A protein surface made of helices poses a mixed chemical problem: its exposed leucines and tyrosines offer a binder something to bury, but the polar groups among them still need water or hydrogen-bond partners. Here that surface belonged to 3-dehydroquinate dehydratase from Methanosarcinales, and the design was an 82-residue minibinder. All structures and binding outcomes were computed, not measured.

Target sequence: MVQIVAAIADDPLKNAIRAVHEGADMIEIRIDLLNPNIQVGSLHSLHSLLEDLKDAIELPIIVTNRMRAEGGGFAGSEEERIKILLAAIEMTDLVDIELQTESEYRDAVVGRAKENGGSVIVSHHDFSETPDRAVMRRILSDCFNSGADIAKLAVTPHSYLDALHLLEVTLDCASKSKSVCTIGMGEYGVHTRVIAPLYGSTLAYVSVGAATAPGQLSIRELKRTLAVLSCD

Starting binder: NEREEIIQQALEFQSSTFEFLMRRFGVSEEDRREFLAEFKREFEELVRSLPEDISNRELRLALFRFYLRMMREMIERFNEDR

The binder faced the target with its first and third helices. Below, residues numbered up to 82 are the binder's, and all higher numbers are the target's. Each variant was made from, and compared with, the best design so far.

With glutamate 5 to arginine, the binder's predicted hold on the target was essentially unchanged. Early in the first helix, the glutamate had no lasting partner. Arginine reached the target's Cys231, apparently to little benefit, and was not kept.

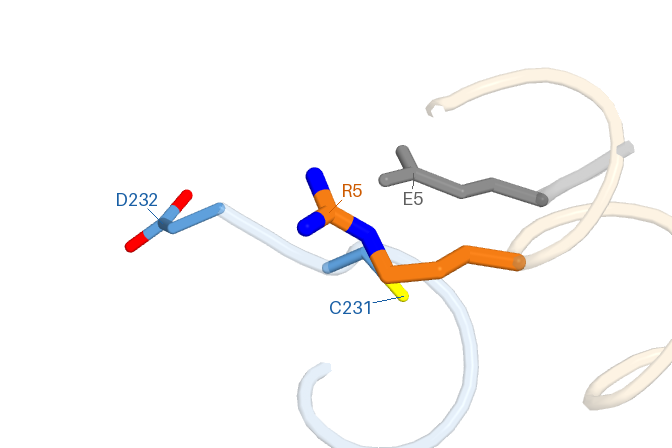
Glutamate 5 to arginine, with the old side chain gray, the new one orange, and target Cys231 and Asp232 blue. Each close-up shows one of several predicted models, with close polar atoms joined by dashes; the text follows the consensus of the predictions, so the two can differ.

In simulations of the complex, the arginine 24 to tyrosine variant bound far less favorably. This first-helix arginine had hydrogen-bonded to the target's Tyr160, whereas tyrosine only lay against it. Ring packing seemed a poor substitute for a flexible, charged donor.

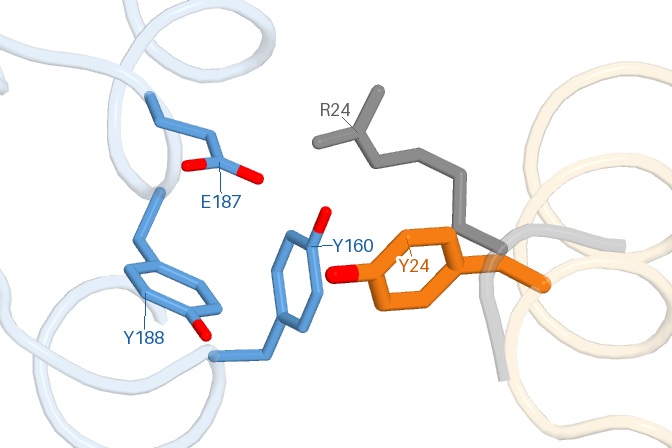
Arginine 24 to tyrosine, near target Tyr160, Glu187 and Tyr188.

Editing leucine 68 to methionine produced much weaker predicted binding. From the third helix, leucine had nestled among the target's Leu164, Leu167, Glu168 and Leu171. The variant could not be placed reliably, suggesting that leucine's branched shape mattered as well as its hydrophobicity.

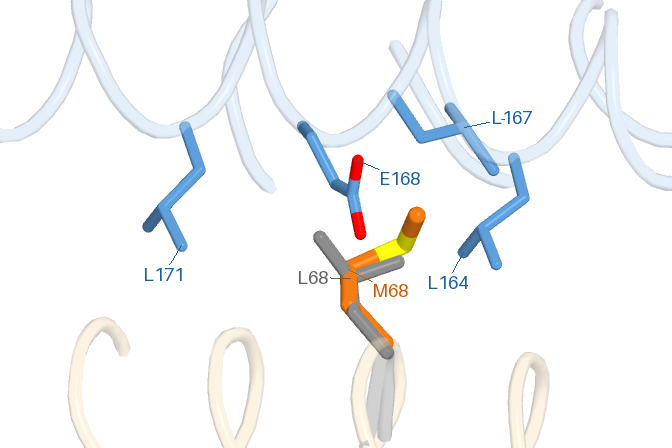
Leucine 68 to methionine, overlaid on the earlier pose, with target Leu164, Leu167, Glu168 and Leu171.

With leucine 61 to valine, the modelled hold loosened sharply. This third-helix leucine had rested on the target's Ala174 and Ser175. No dependable pose emerged, but valine is shorter and less suited to helices, and either could have contributed.

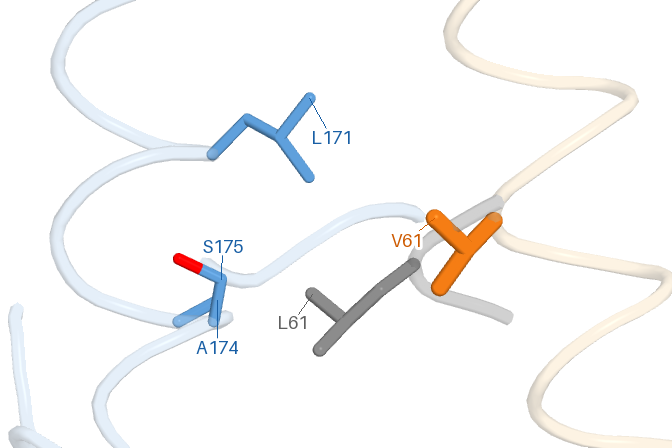
Leucine 61 to valine, near target Leu171, Ala174 and Ser175.

The variant combining leucine 68 to tryptophan with isoleucine 75 to glutamine bound far less favorably in simulation. Ile75 had covered the target's Tyr160 and Leu164, next to Leu68's patch, and the new arrangement was uncertain. Crowding by tryptophan or burial of glutamine's polar amide might explain the loss.

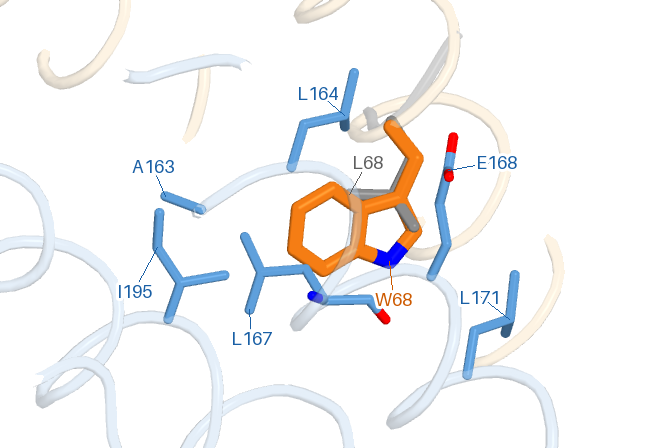
Leucine 68 to tryptophan, overlaid on the earlier pose, with target residues including Leu164, Leu167 and Leu171.

What phenylalanine 64 to tyrosine produced was much weaker computed binding. The third-helix ring had sat among the target's Leu167, Thr170, Leu171 and Tyr199. The variant's placement was unresolved, though an added hydroxyl there might lack room or a partner.

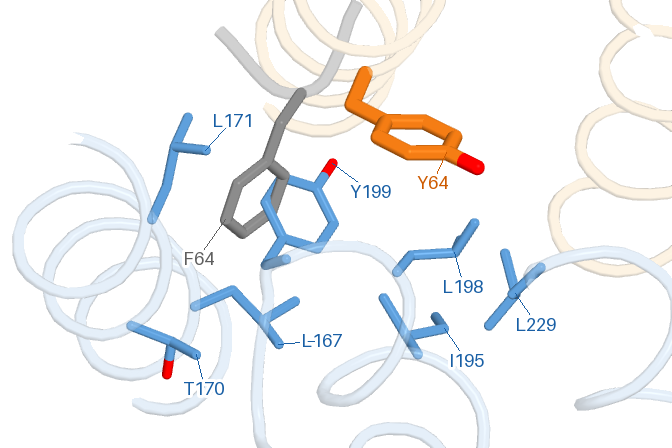
Phenylalanine 64 to tyrosine, with target residues including Leu167, Thr170, Leu171 and Tyr199.

With phenylalanine 64 to methionine, the predicted hold slackened greatly, again without a trustworthy pose. Methionine is nonpolar but lacks a broad, flat face, so the same pocket appeared to prefer an unsubstituted aromatic ring.

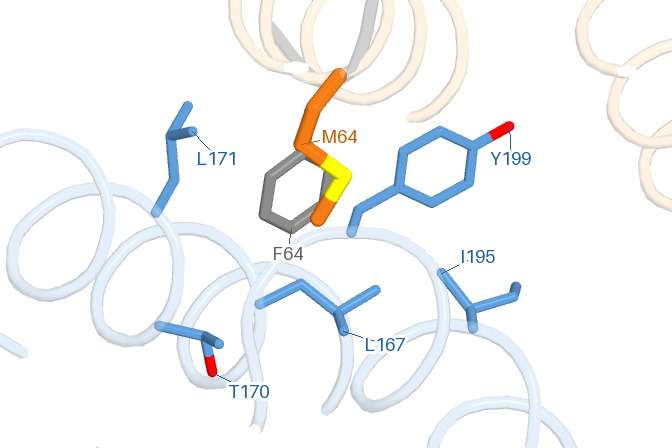
Phenylalanine 64 to methionine, near target Leu167, Thr170, Leu171, Ile195 and Tyr199.

In simulations, the variant pairing phenylalanine 13 to tryptophan with phenylalanine 64 to leucine bound far less favorably. Phe13, on the first helix, had touched the target's Val194, Ile195, Leu198, Tyr199 and Leu229. Neither replacement could be located with confidence. Losing the ring at 64 might alone account for the result, leaving position 13's tolerance unknown.

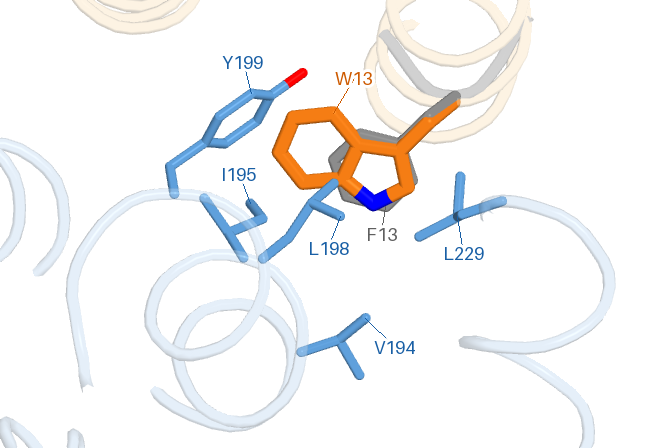
Phenylalanine 13 to tryptophan, overlaid on the earlier pose, with target Val194, Ile195, Leu198, Tyr199 and Leu229.

Editing phenylalanine 20 to tryptophan produced tighter predicted binding. The first-helix phenylalanine had made no persistent contact, while tryptophan packed against the target's His191. Its larger ring system probably bridged a gap. This variant replaced the starting binder as the best design so far.

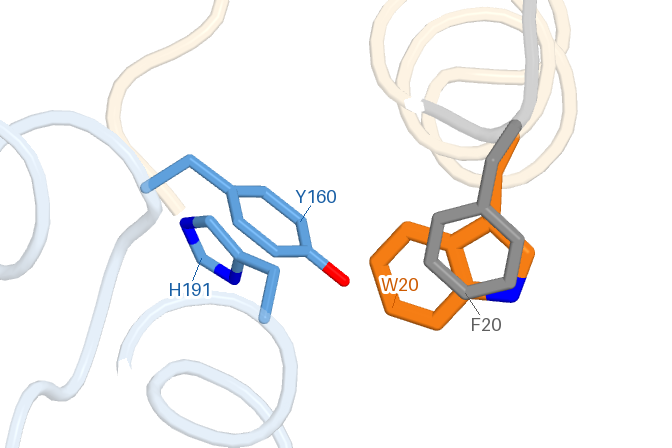
Phenylalanine 20 to tryptophan, near target Tyr160 and His191.

With glutamine 14 to aspartate, the modelled hold tightened. This first-helix glutamine, originally hydrogen-bonded to the target's Tyr199, only grazed it once Trp20 was present. Aspartate both hydrogen-bonded and packed there, plausibly because a short carboxylate suits a nearby tyrosine hydroxyl.

The helix's other contacts shifted too. Ala10 met Tyr199, Thr17 met Ile195 and Trp20 met Val190, while Phe13 left Ile195, Tyr199 and Leu229. Asp14 was carried forward with Trp20.

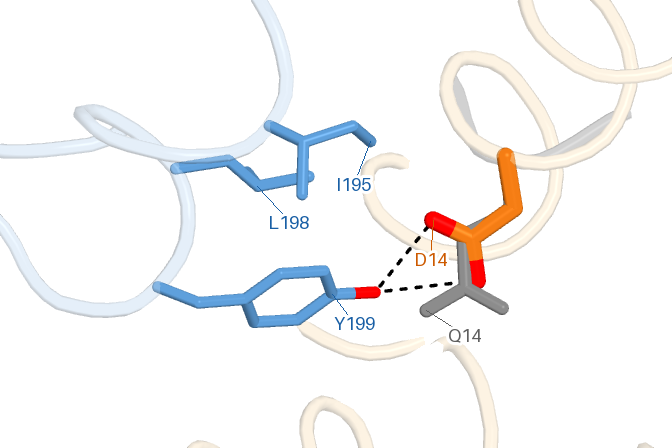
Glutamine 14 to aspartate, with the old binder overlaid on the new pose, near target Ile195, Leu198 and Tyr199.

The variant joining glutamate 5 to aspartate with arginine 24 to tyrosine bound far less favorably in simulation. Neither acid at position 5 engaged the target steadily. Arg24 by now had a salt bridge to Glu187 besides its hydrogen bond to Tyr160, whereas tyrosine packed against Tyr160 and hydrogen-bonded to Glu187. Phe13 regained Ile195, but Thr17, Trp20 and Leu21 lost packing. Given the earlier result for tyrosine alone, removing the arginine was the likelier cause.

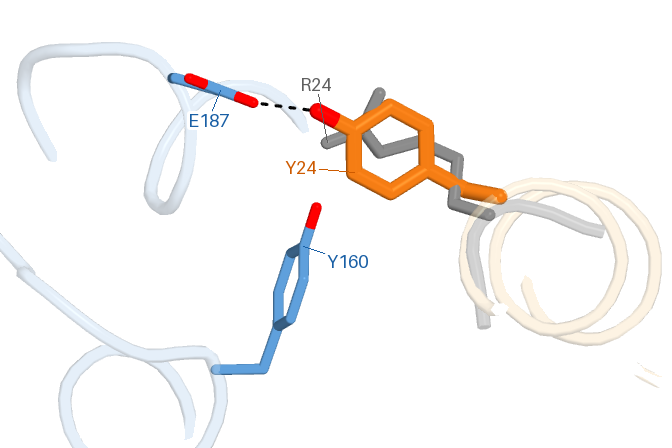
Arginine 24 to tyrosine, with the old binder overlaid on the new pose, near target Tyr160 and Glu187.

Leucine 68 to methionine, now alongside Asp14 and Trp20, produced much weaker computed binding. Leucine had still occupied its leucine-rich patch on the target, and methionine again left the pose in doubt. Gains on the first helix apparently had not relaxed this preference.

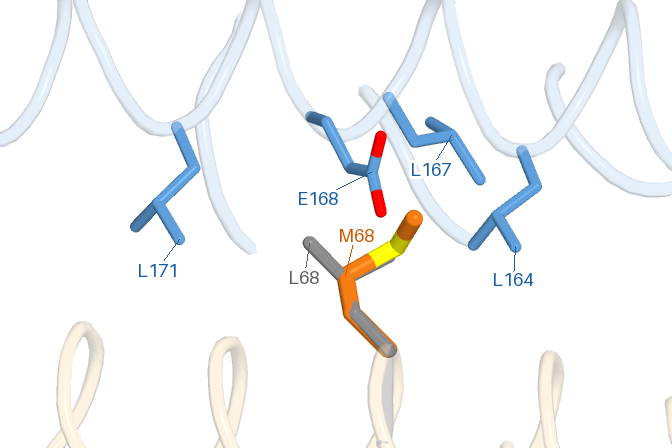
Leucine 68 to methionine, overlaid on the earlier pose, beside target Leu164, Leu167, Glu168 and Leu171.

With tyrosine 67 to methionine, the predicted hold loosened greatly. The third-helix tyrosine had leaned on the target's Ile195 and Tyr199. No reliable complex emerged, but a flexible chain may have been unable to replace the rigid ring's packing.

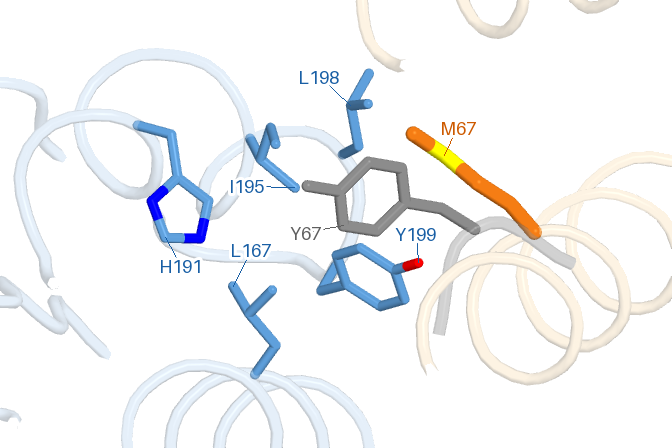
Tyrosine 67 to methionine, with target residues including His191, Ile195 and Tyr199.

In simulations, the aspartate 14 to tyrosine variant bound far less favorably. Tyrosine still touched the target's Tyr199 but made no hydrogen bond. Phe13 recovered Ile195 and Leu229, while the contacts that Ala10, Thr17 and Trp20 had gained with aspartate disappeared. The bulky ring seemed to undo that seating of the helix.

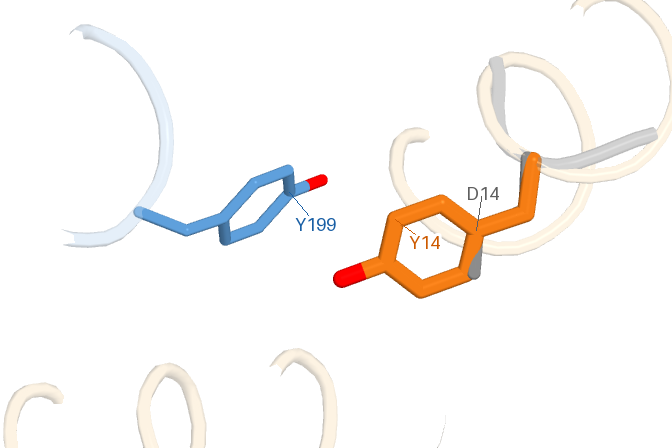
Aspartate 14 to tyrosine, with the old binder overlaid on the new pose, near target Tyr199.

What threonine 17 to serine produced was much weaker predicted binding. In the middle of the first helix, threonine had contacted the target's His191 and Ile195. The variant's pose was uncertain, but serine keeps the hydroxyl, so the missing methyl group was probably important.

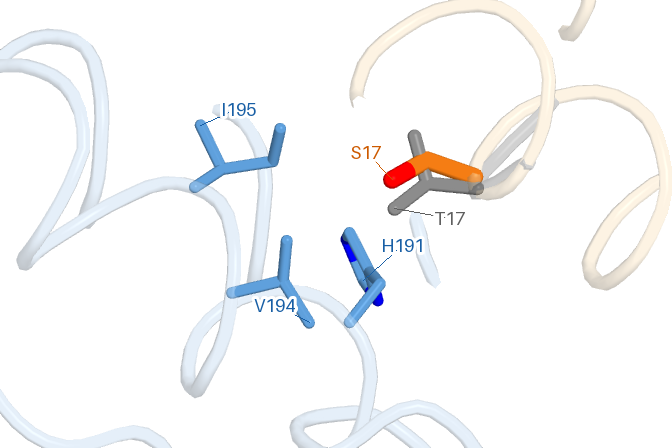
Threonine 17 to serine, overlaid on the earlier pose, with target His191, Val194 and Ile195.

With glutamate 5 to arginine and leucine 21 to methionine, the modelled hold tightened. Arginine brushed the target's Ala227, where glutamate had no steady partner, and the first-helix methionine retained leucine's contacts with Tyr160 and His191. Elsewhere, Phe13 gained Val228, and Met71 gained Tyr160 and Ala163. Methionine's flexibility may have let its neighbors settle, but it was never tried alone, so neither edit could take sole credit. Both were kept.

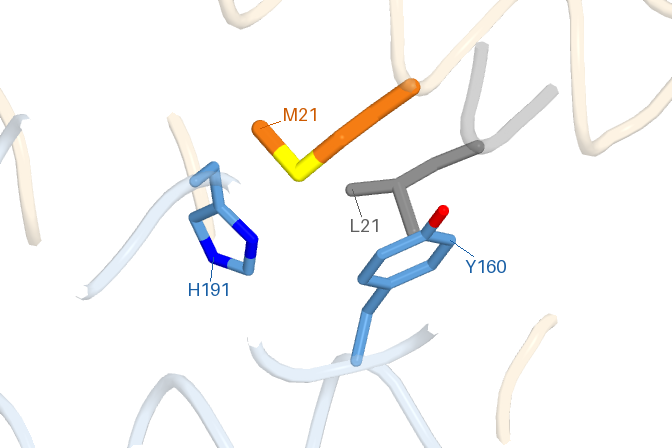
Leucine 21 to methionine, near target Tyr160 and His191.

The variant carrying arginine 24 to glutamate and isoleucine 75 to valine bound far less favorably in simulation and had no convincing pose. Glutamate would put a negative charge near the target's Glu187, arginine's former partner, while valine would offer less surface to Tyr160 and Leu164. Either could have been responsible.

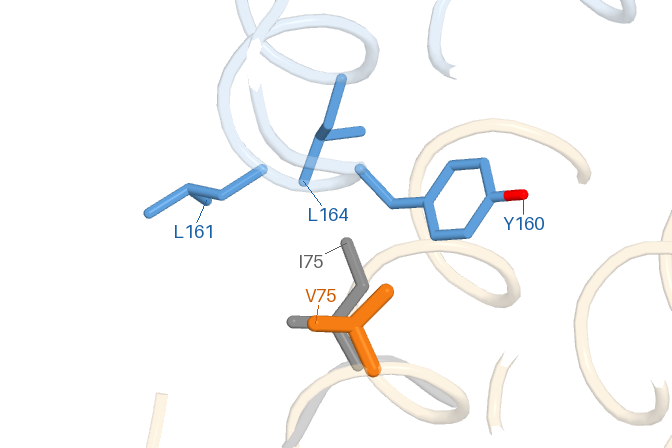
Isoleucine 75 to valine, overlaid on the earlier pose, with target Tyr160, Leu161 and Leu164.

The best design overall combined glutamate 5 to arginine, glutamine 14 to aspartate, phenylalanine 20 to tryptophan and leucine 21 to methionine. It was predicted to bind far better than the starting binder, with a confidently modelled interface.

Final binder: NERERIIQQALEFDSSTFEWMMRRFGVSEEDRREFLAEFKREFEELVRSLPEDISNRELRLALFRFYLRMMREMIERFNEDR

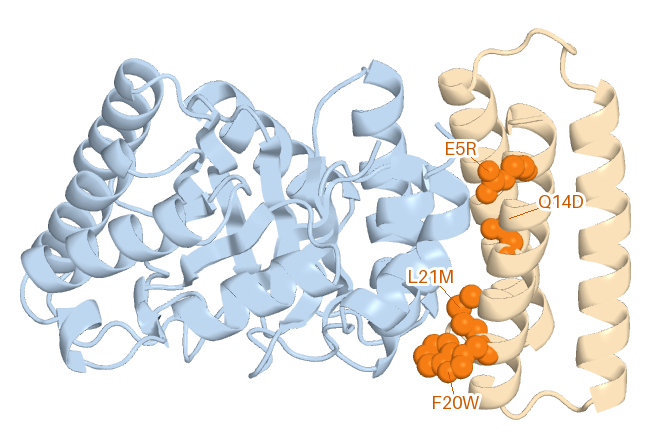
The final complex, with the target pale blue, the binder pale orange, and side chains that differ from the start as orange spheres.

For this target, the predictions favored a closely fitted nonpolar face on the binder's third helix: leucines at 61 and 68, phenylalanine at 64 and tyrosine at 67, with Met71 and Ile75 extending the cover toward the target's Tyr160. Hydrogen bonds from Arg57 and a salt bridge from Arg72 to Glu168 flanked that face, though neither arginine was varied.

On the first helix, they favored a short hydrogen-bond acceptor at 14 for Tyr199, threonine at 17 against His191 and Ile195, a large aromatic at 20 near Val190, and arginine at 24 for Tyr160 and Glu187. Methionine at 21 was favored in combination with arginine at 5. The edits to avoid were shortening residue 17 or 61, putting a bulky ring at 14, removing the positive charge at 24, adding a hydroxyl at 64, and replacing the fitted side chain at 64, 67 or 68 with methionine.